Scientist: The surface this nanobody covers is a patch of strands and nearby loops on a pantoate--beta-alanine ligase-like protein from flowering plants (Mesangiospermae). Both chains are numbered sequentially, so the nanobody doesn't follow an antibody numbering scheme.

Target: MSLPINKSLSIAKFAVQTGQVSCKELINSVMQEISESGGKIDYAEIEDQESLEAVEEIKKPIVFCIAAWFGKVRLIDDIEISV

Starting binder: QVQLAETGGGLVQPGGARTLSCAASESISSFHFIGWYRQAPGKPRELVAEIRRSGEIVYGDSLKGRFTISRDNAANTVNLQMNNLAPEDTALYYCNAVLRRRGRMQEYWGQGTQVTVSS

Predicted complex (target, then binder):
């Protein structure tokens, strides 16, 4: 049930590894992909891995966390991305 | 393992008020999400109220204005103030929390506390 979330997060990890640094663009892309898969976004944030504060650009290790409703079930997944 | 313990349930008359409390075995300031769900007999579990680590509060669609969620860091509890209770609020109320552990978000549930609104 979290396959759409995990897939989108994996694609975002690849984008970071190939040069994407904008958190806003990554978040928007993942939100769009999940919405197209039938999810209703509840939470989508990229945070510094250590401080857990939101970041605008990816310069240090981050965590990207998504929560989304698929019908009445909320699915939660996250991915760690090192640079 | 995170432990969540609910208290404050019981019988209440329509129009009445009640405060539920959730005590956590970990610091409540460390949870990404912490809050309350409820489940009435024969219905799916639904969100009542949730506090995010940022302080953002999310309420369930049908509950705005009657219920208030708050954190008490000194007591390490998350409290749900319920006002103007009606029979449709009868349900088992669960504390729920999400905490990042071992590099992943983990979800935890309490055992629930029953609130019964009788006419």
């Amino acid at each position: 049930m979290s396959l759409p979330i995990n897939k989108s997060l994996s694609i975002a990890k690849f984008a970071v590894q190939t040069g994407q640094v904008s958190c806003k663009e990554l978040i928007n892309s993942v939100m769009q992909e999940i919405s197209e898969s039938g999810g209703k976004i509840d939470y989508a944030e990229i945070e510094d891995q250590e401080s857990l504060e939101a970041v605008e650009e990816i310069k240090k290790p981050i965590v990207f966390c998504i929560a989304a409703w698929f019908g009445k079930v909320r699915l939660i997944d996250d991915i760690e991305i090192s640079v | 393992q995170v432990q969540l313990a609910e208290t404050g349930g019981g019988l209440v008359q329509p129009g009445g008020a009640r405060t539920l409390s959730c005590a956590a075995s970990e610091s409540i300031s460390s949870f990404h999400f912490i809050g309350w769900y409820r489940q009435a007999p024969g219905k799916p579990r639904e969100l009542v109220a949730e506090i995010r680590r940022s302080g953002e509060i999310v309420y369930g669609d049908s509950l705005k204005g009657r219920f208030t969620i708050s954190r008490d860091n000194a007591a390490n509890t998350v409290n749900l103030q319920m006002n103007n209770l009606a029979p449709e609020d009868t349900a088992l109320y669960y504390c729920n929390a999400v905490l990042r552990r071992r590099g992943r978000m983990q979800e935890y549930w309490g055992q629930g506390t029953q609130v019964t609104v009788s006419s």

Colleague: The target's strands carry hydrophobic Y43, V63, C65, A67, W69 and I76 among acidic D42, E47, D78 and E80 and basic R74. Q49 and L52 lie in loops. All structures and outcomes here are computed, with no binder made or measured.

Scientist: What do H32G in CDR1 and R52K and R53Y in CDR2 do together?

Colleague: The mutant scores far below the starting design, with no reliable pose. Originally, H32 hydrogen-bonds to target E47, R52 forms a salt bridge with target D42, and R53 holds target L52 through packing and a backbone hydrogen bond. Any of these could be what it misses.

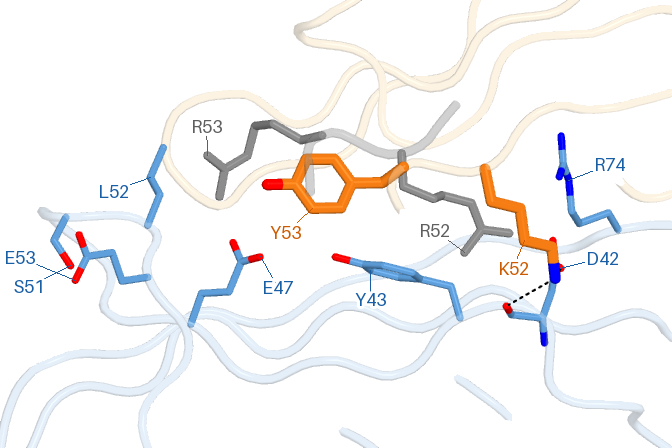
R52K and R53Y near target D42, E47 and L52, with old side chains gray, new ones orange and target residues blue. Dashes in these pictures mark polar contacts in a single prediction; only those that persist from model to model count as bonds in the text.

Scientist: And H32L with M105Y in CDR3?

Colleague: The predicted effect is strongly positive, and this becomes the parent. L32 gives up the bond to target E47 and packs against target Y43. Y105 takes over that bond while keeping methionine's packing on target C65 and D78 and its backbone bond to D78. Binder R100 also shifts from target D78 toward Q49 and L52. The pair plausibly adds hydrophobic contact while keeping the acid satisfied, though neither mutation can be credited alone.

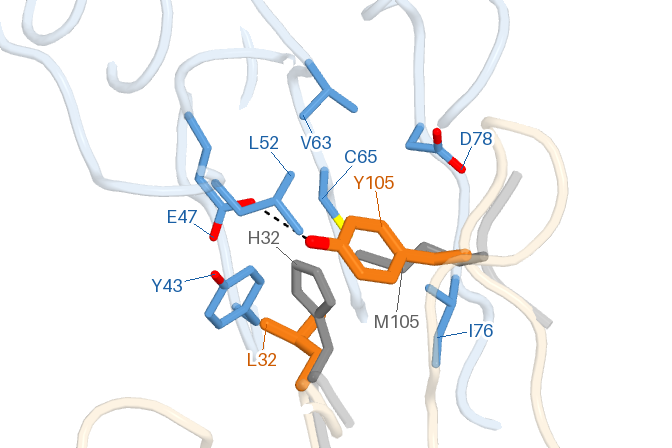
M105Y and H32L with target Y43, E47, C65 and D78.

Scientist: What about L32M with G103Y in CDR3?

Colleague: It ranks far worse than the parent. M32 reaches target C65 as well as Y43, while Y103, like glycine, only grazes the target. Binder R100 loses target Q49 and L52, and binder R104 loses its salt bridge to target D77, so CDR3 may be disturbed.

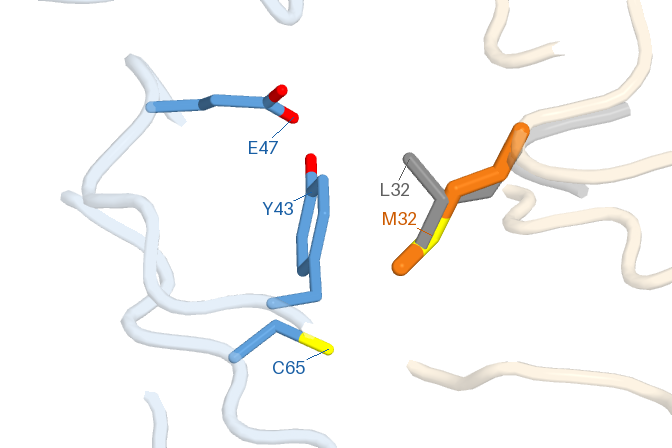
L32M with target Y43, E47 and C65.

Scientist: E50R, in CDR2?

Colleague: That is predicted to be very damaging, and no dependable pose emerges. E50 lies near the like-charged target D42 but pairs with target R74. Arginine would turn that attraction into repulsion, which probably outweighs any gain from D42.

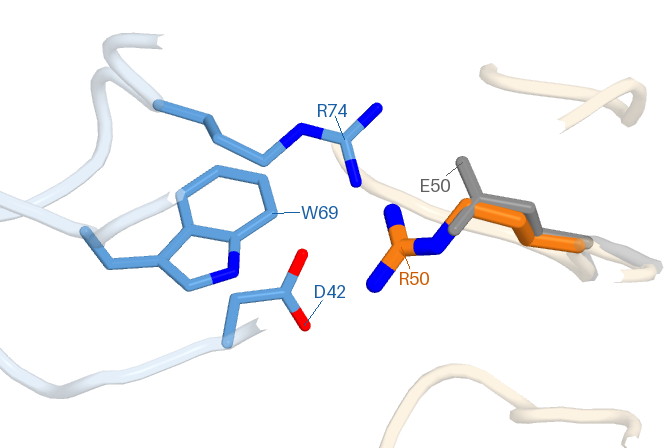
E50R laid onto the parent's pose, with target D42, W69 and R74.

Scientist: How does Q106R in CDR3 fare?

Colleague: It scores above the parent and is carried forward. Neither side chain touches the target consistently, so the contacts don't explain the gain.

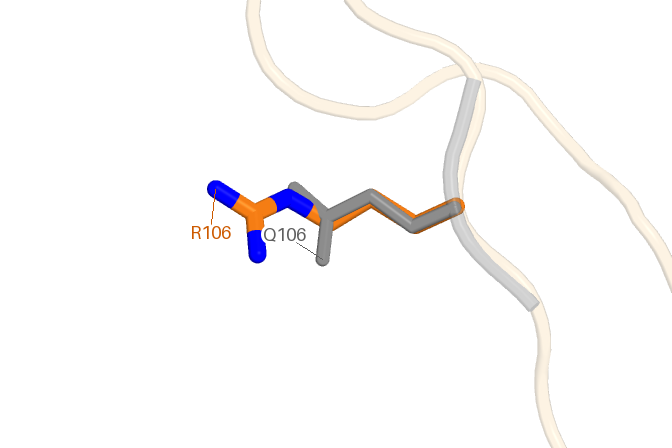
Q106R, with no target residue close enough to draw.

Scientist: Suppose we combine F33Y in CDR1 with R100I and G103D in CDR3.

Colleague: The predicted effect is strongly negative, with the placement left uncertain. The parent's F33 nestles against target Y43, A67, R74 and I76, where a hydroxyl may not fit. Isoleucine cannot keep R100's salt bridge to target E80, and D103 would bring negative charge near target D78 and E80.

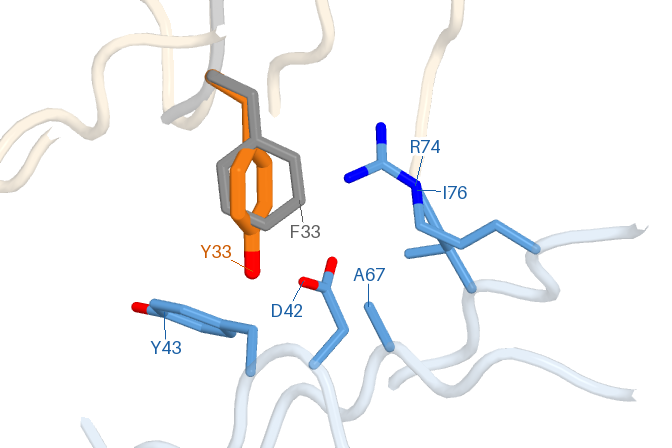
F33Y laid onto the parent's pose, with target Y43, A67, R74 and I76.

Scientist: N96W, R100T and G103H, all in CDR3?

Colleague: This mutant ranks much worse. W96, like asparagine, just brushes target R74. H103 gains a backbone bond to target E80, but the short T100 loses arginine's hold on target Q49, L52 and E80. Binder Y105 also loses its bond to target E47. Those losses may outweigh the gain.

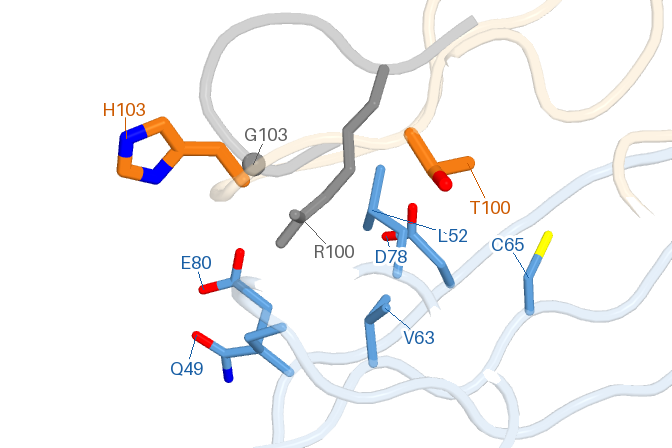
R100T and G103H with target Q49, L52, D78 and E80.

Scientist: What if L32H restores the original histidine?

Colleague: It scores far below the parent and has no trustworthy pose. Leucine's nonpolar packing on target Y43 seems to matter, at least with binder Y105 already serving target E47.

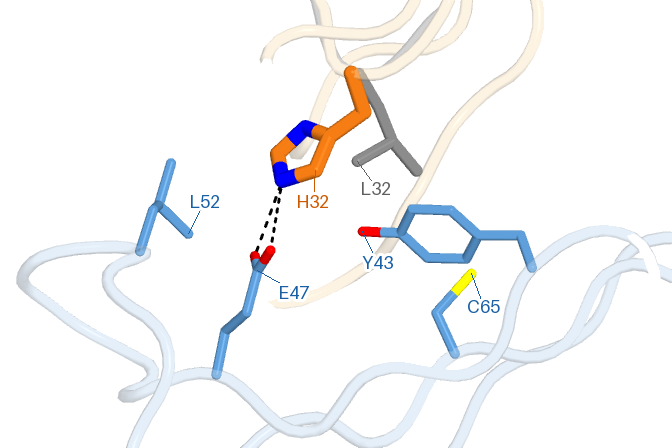
L32H with target Y43, E47 and C65.

Scientist: And V98P in CDR3?

Colleague: Proline is predicted to be highly damaging, leaving the binding mode unresolved. V98 rests on target I76. Proline removes a backbone NH and restricts the chain, which could distort the base of the loop.

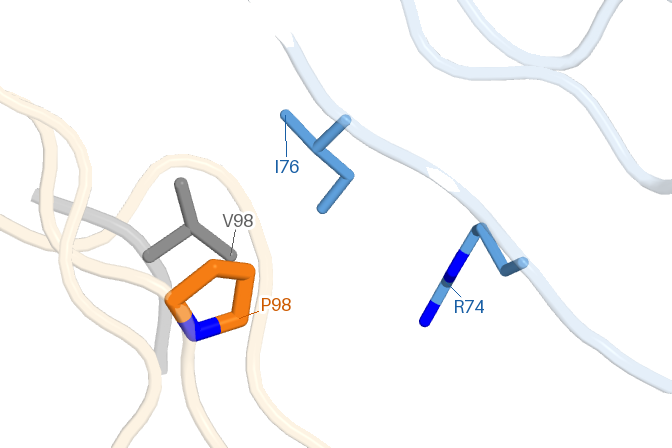
V98P with target R74 and I76.

Scientist: What happens with N96D and Y105R?

Colleague: The mutant ranks far worse, with no convincing pose. N96 has little contact to lose, whereas Y105 lies on target C65 and D78 and bonds to target E47. Arginine may replace that ring poorly despite the nearby acids, though D96 could also contribute.

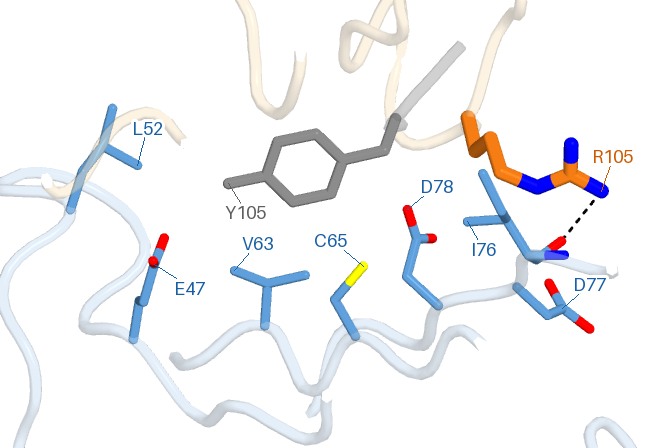
Y105R with target E47, C65 and D78.

Scientist: L32R, V98I and Y105F together?

Colleague: Their predicted effect is heavily negative, and the pose is uncertain. R32 puts a charge where leucine meets target Y43, I98 adds bulk by target I76, and F105 lacks the hydroxyl for target E47. Their shares can't be separated.

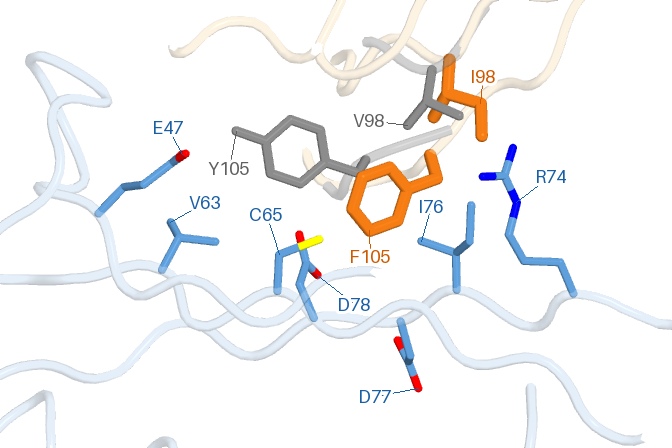
Y105F and V98I with target E47, C65 and I76.

Scientist: How about L32F alone?

Colleague: It scores well below the parent, by a large margin. F32 covers target C65 as well as Y43, and some polar contacts appear elsewhere. However, binder F33 loses target I76, R53 loses target L52, and R100 loses target Q49. The larger ring may unseat its neighbours.

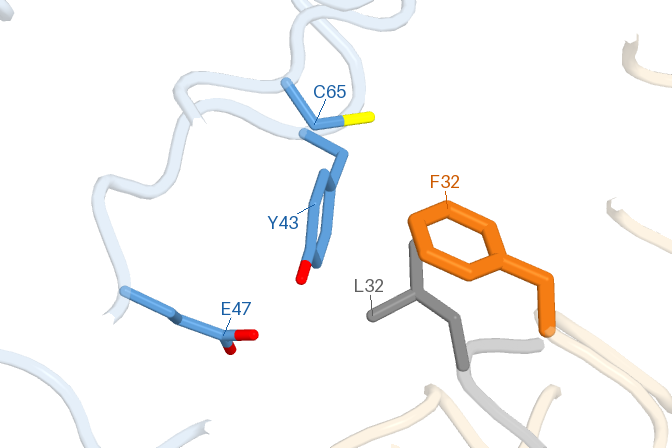
L32F with target Y43, E47 and C65.

Scientist: And F33N?

Colleague: It is predicted to be severely damaging, with no reliable placement. A small polar amide probably cannot cover target Y43, A67, R74 and I76 as the phenyl ring does.

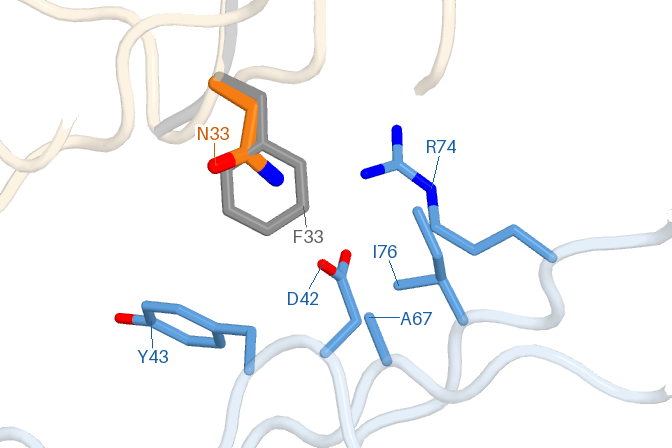
F33N laid onto the parent's pose, with target Y43, A67, R74 and I76.

Scientist: What does R100K do?

Colleague: It ranks worse. Lysine keeps the salt bridge to target E80 but drops the packing on target L52 and the bond to the backbone of target Q49. Charge alone seems insufficient here.

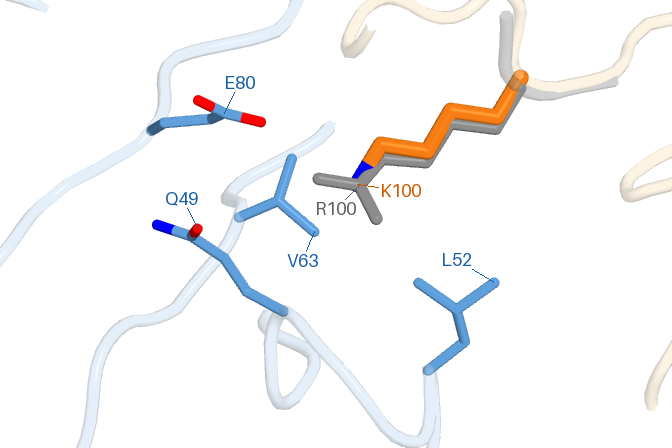
R100K with target Q49, L52 and E80.

Scientist: R52F?

Colleague: The predicted effect is sharply negative, and no firm pose remains. Despite nearby target R74, the parent's R52 engages both the carboxylate and the backbone of target D42 while leaning on Y43. Phenylalanine could offer only the packing, so the polar contacts look important.

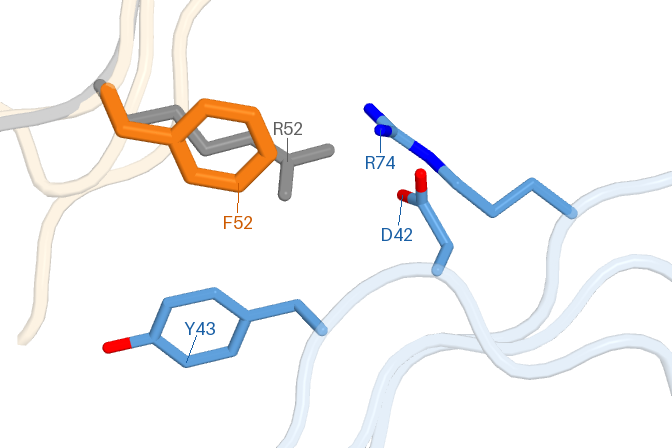
R52F laid onto the parent's pose, with target D42, Y43 and R74.

Scientist: What about F33M, R52H and G103L?

Colleague: That mutant scores far below the parent, without a credible pose. Methionine removes the ring beside target Y43, histidine is shorter and mostly neutral opposite target D42, and leucine may constrain CDR3. Any could be responsible.

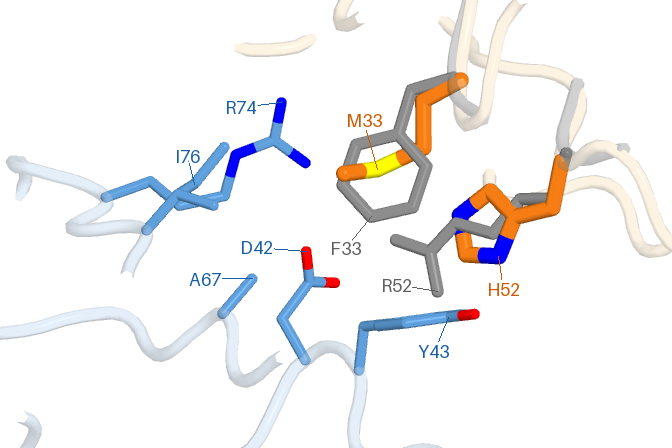
F33M and R52H laid onto the parent's pose, with target D42, Y43 and I76.

Scientist: And G103N by itself?

Colleague: It is predicted to be tolerated, ranking about level, so the parent stays. N103 settles against target E80, which glycine hardly reaches, and binder R100 gains target V63, but binder V98 leaves target I76. These changes may cancel out.

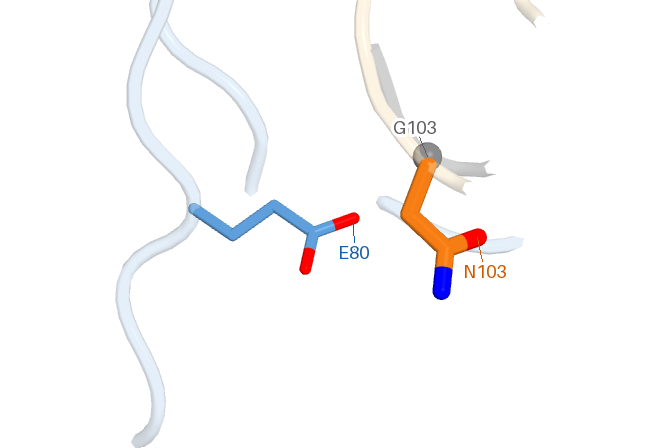
G103N with target E80.

Scientist: How do N96W, R100Y and R104H in CDR3 compare?

Colleague: They are predicted to be advantageous, giving a new parent. W96 now packs against target I76. Y100 covers target L52 and V63 and replaces the salt bridge to E80 with a hydrogen bond. H104 trades a salt bridge to target D77 for a hydrogen bond to D78. Binder F33 loses target A67 and R74, and framework Y37 loses target W69. The added aromatic packing may compensate, but no single mutation earns the credit, and W96 also appeared in a much poorer mutant.

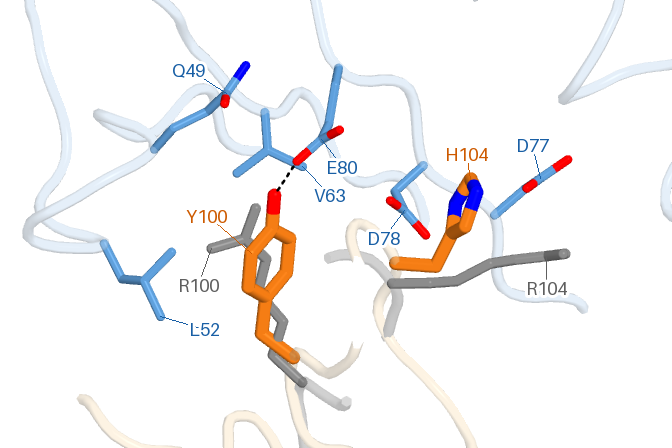
R100Y and R104H with target L52, V63, D77, D78 and E80.

Scientist: What about L32R, Y100R and Y105R?

Colleague: The mutant ranks far worse, and its pose shifts. R32 and R100 both form salt bridges with target E47, but R105 makes no lasting contact, giving up tyrosine's grip on target E47, V63, C65 and D78. Binder H104 loses target D78 too. Extra charge pairing apparently cannot make up for this.

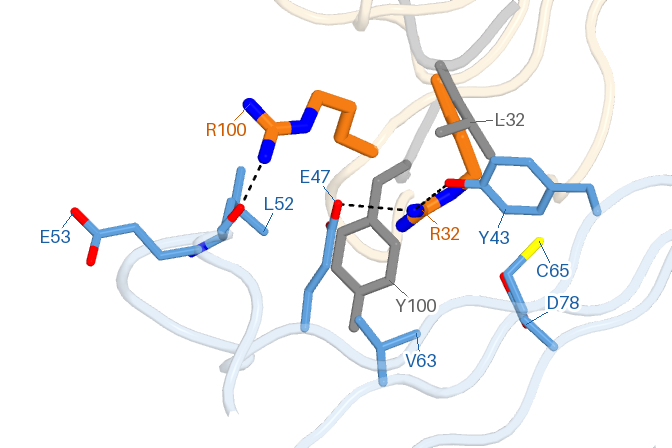
Y100R and L32R with target Y43, E47, L52 and V63.

Scientist: Which design comes out best overall?

Colleague: The one carrying H32L, N96W, R100Y, R104H, M105Y and Q106R. It scores far above the start, and its interface is predicted with confidence.

Its sequence is: QVQLAETGGGLVQPGGARTLSCAASESISSFLFIGWYRQAPGKPRELVAEIRRSGEIVYGDSLKGRFTISRDNAANTVNLQMNNLAPEDTALYYCWAVLYRRGHYREYWGQGTQVTVSS

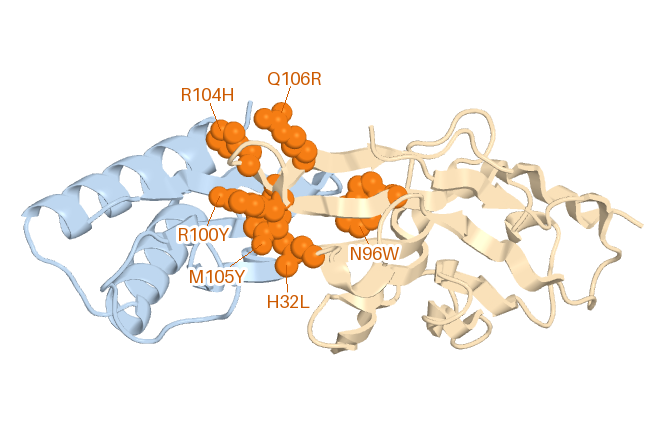
The whole final complex, with the target pale blue, the binder pale orange and side chains that differ from the start as orange spheres.

Scientist: So what does this target want from a binder?

Colleague: The predictions favor hydrophobic cover of the strands, edged with well-placed polar partners. Binder L32 and F33 pack on target Y43, with F33 and W96 on target I76. Tyrosines at binder 100 and 105 cover target L52, V63 and C65 while bonding to E80 and E47, and binder H104 and Y105 bond to target D78. Binder 50 needs an acid for target R74, which framework Y37 also bonds to, and binder 52 needs arginine for target D42. Binder R53 meets target E47 and L52, and framework L47 rests on target W69. R106 helps for reasons the contacts don't show.

The predictions disfavor histidine or phenylalanine at binder 32, a small polar residue at 33, charge reversal at 50, phenylalanine at 52, proline at 98 and lysine at 100. Combinations that replace Y105 also fare badly, even when they offer arginines to this acidic surface.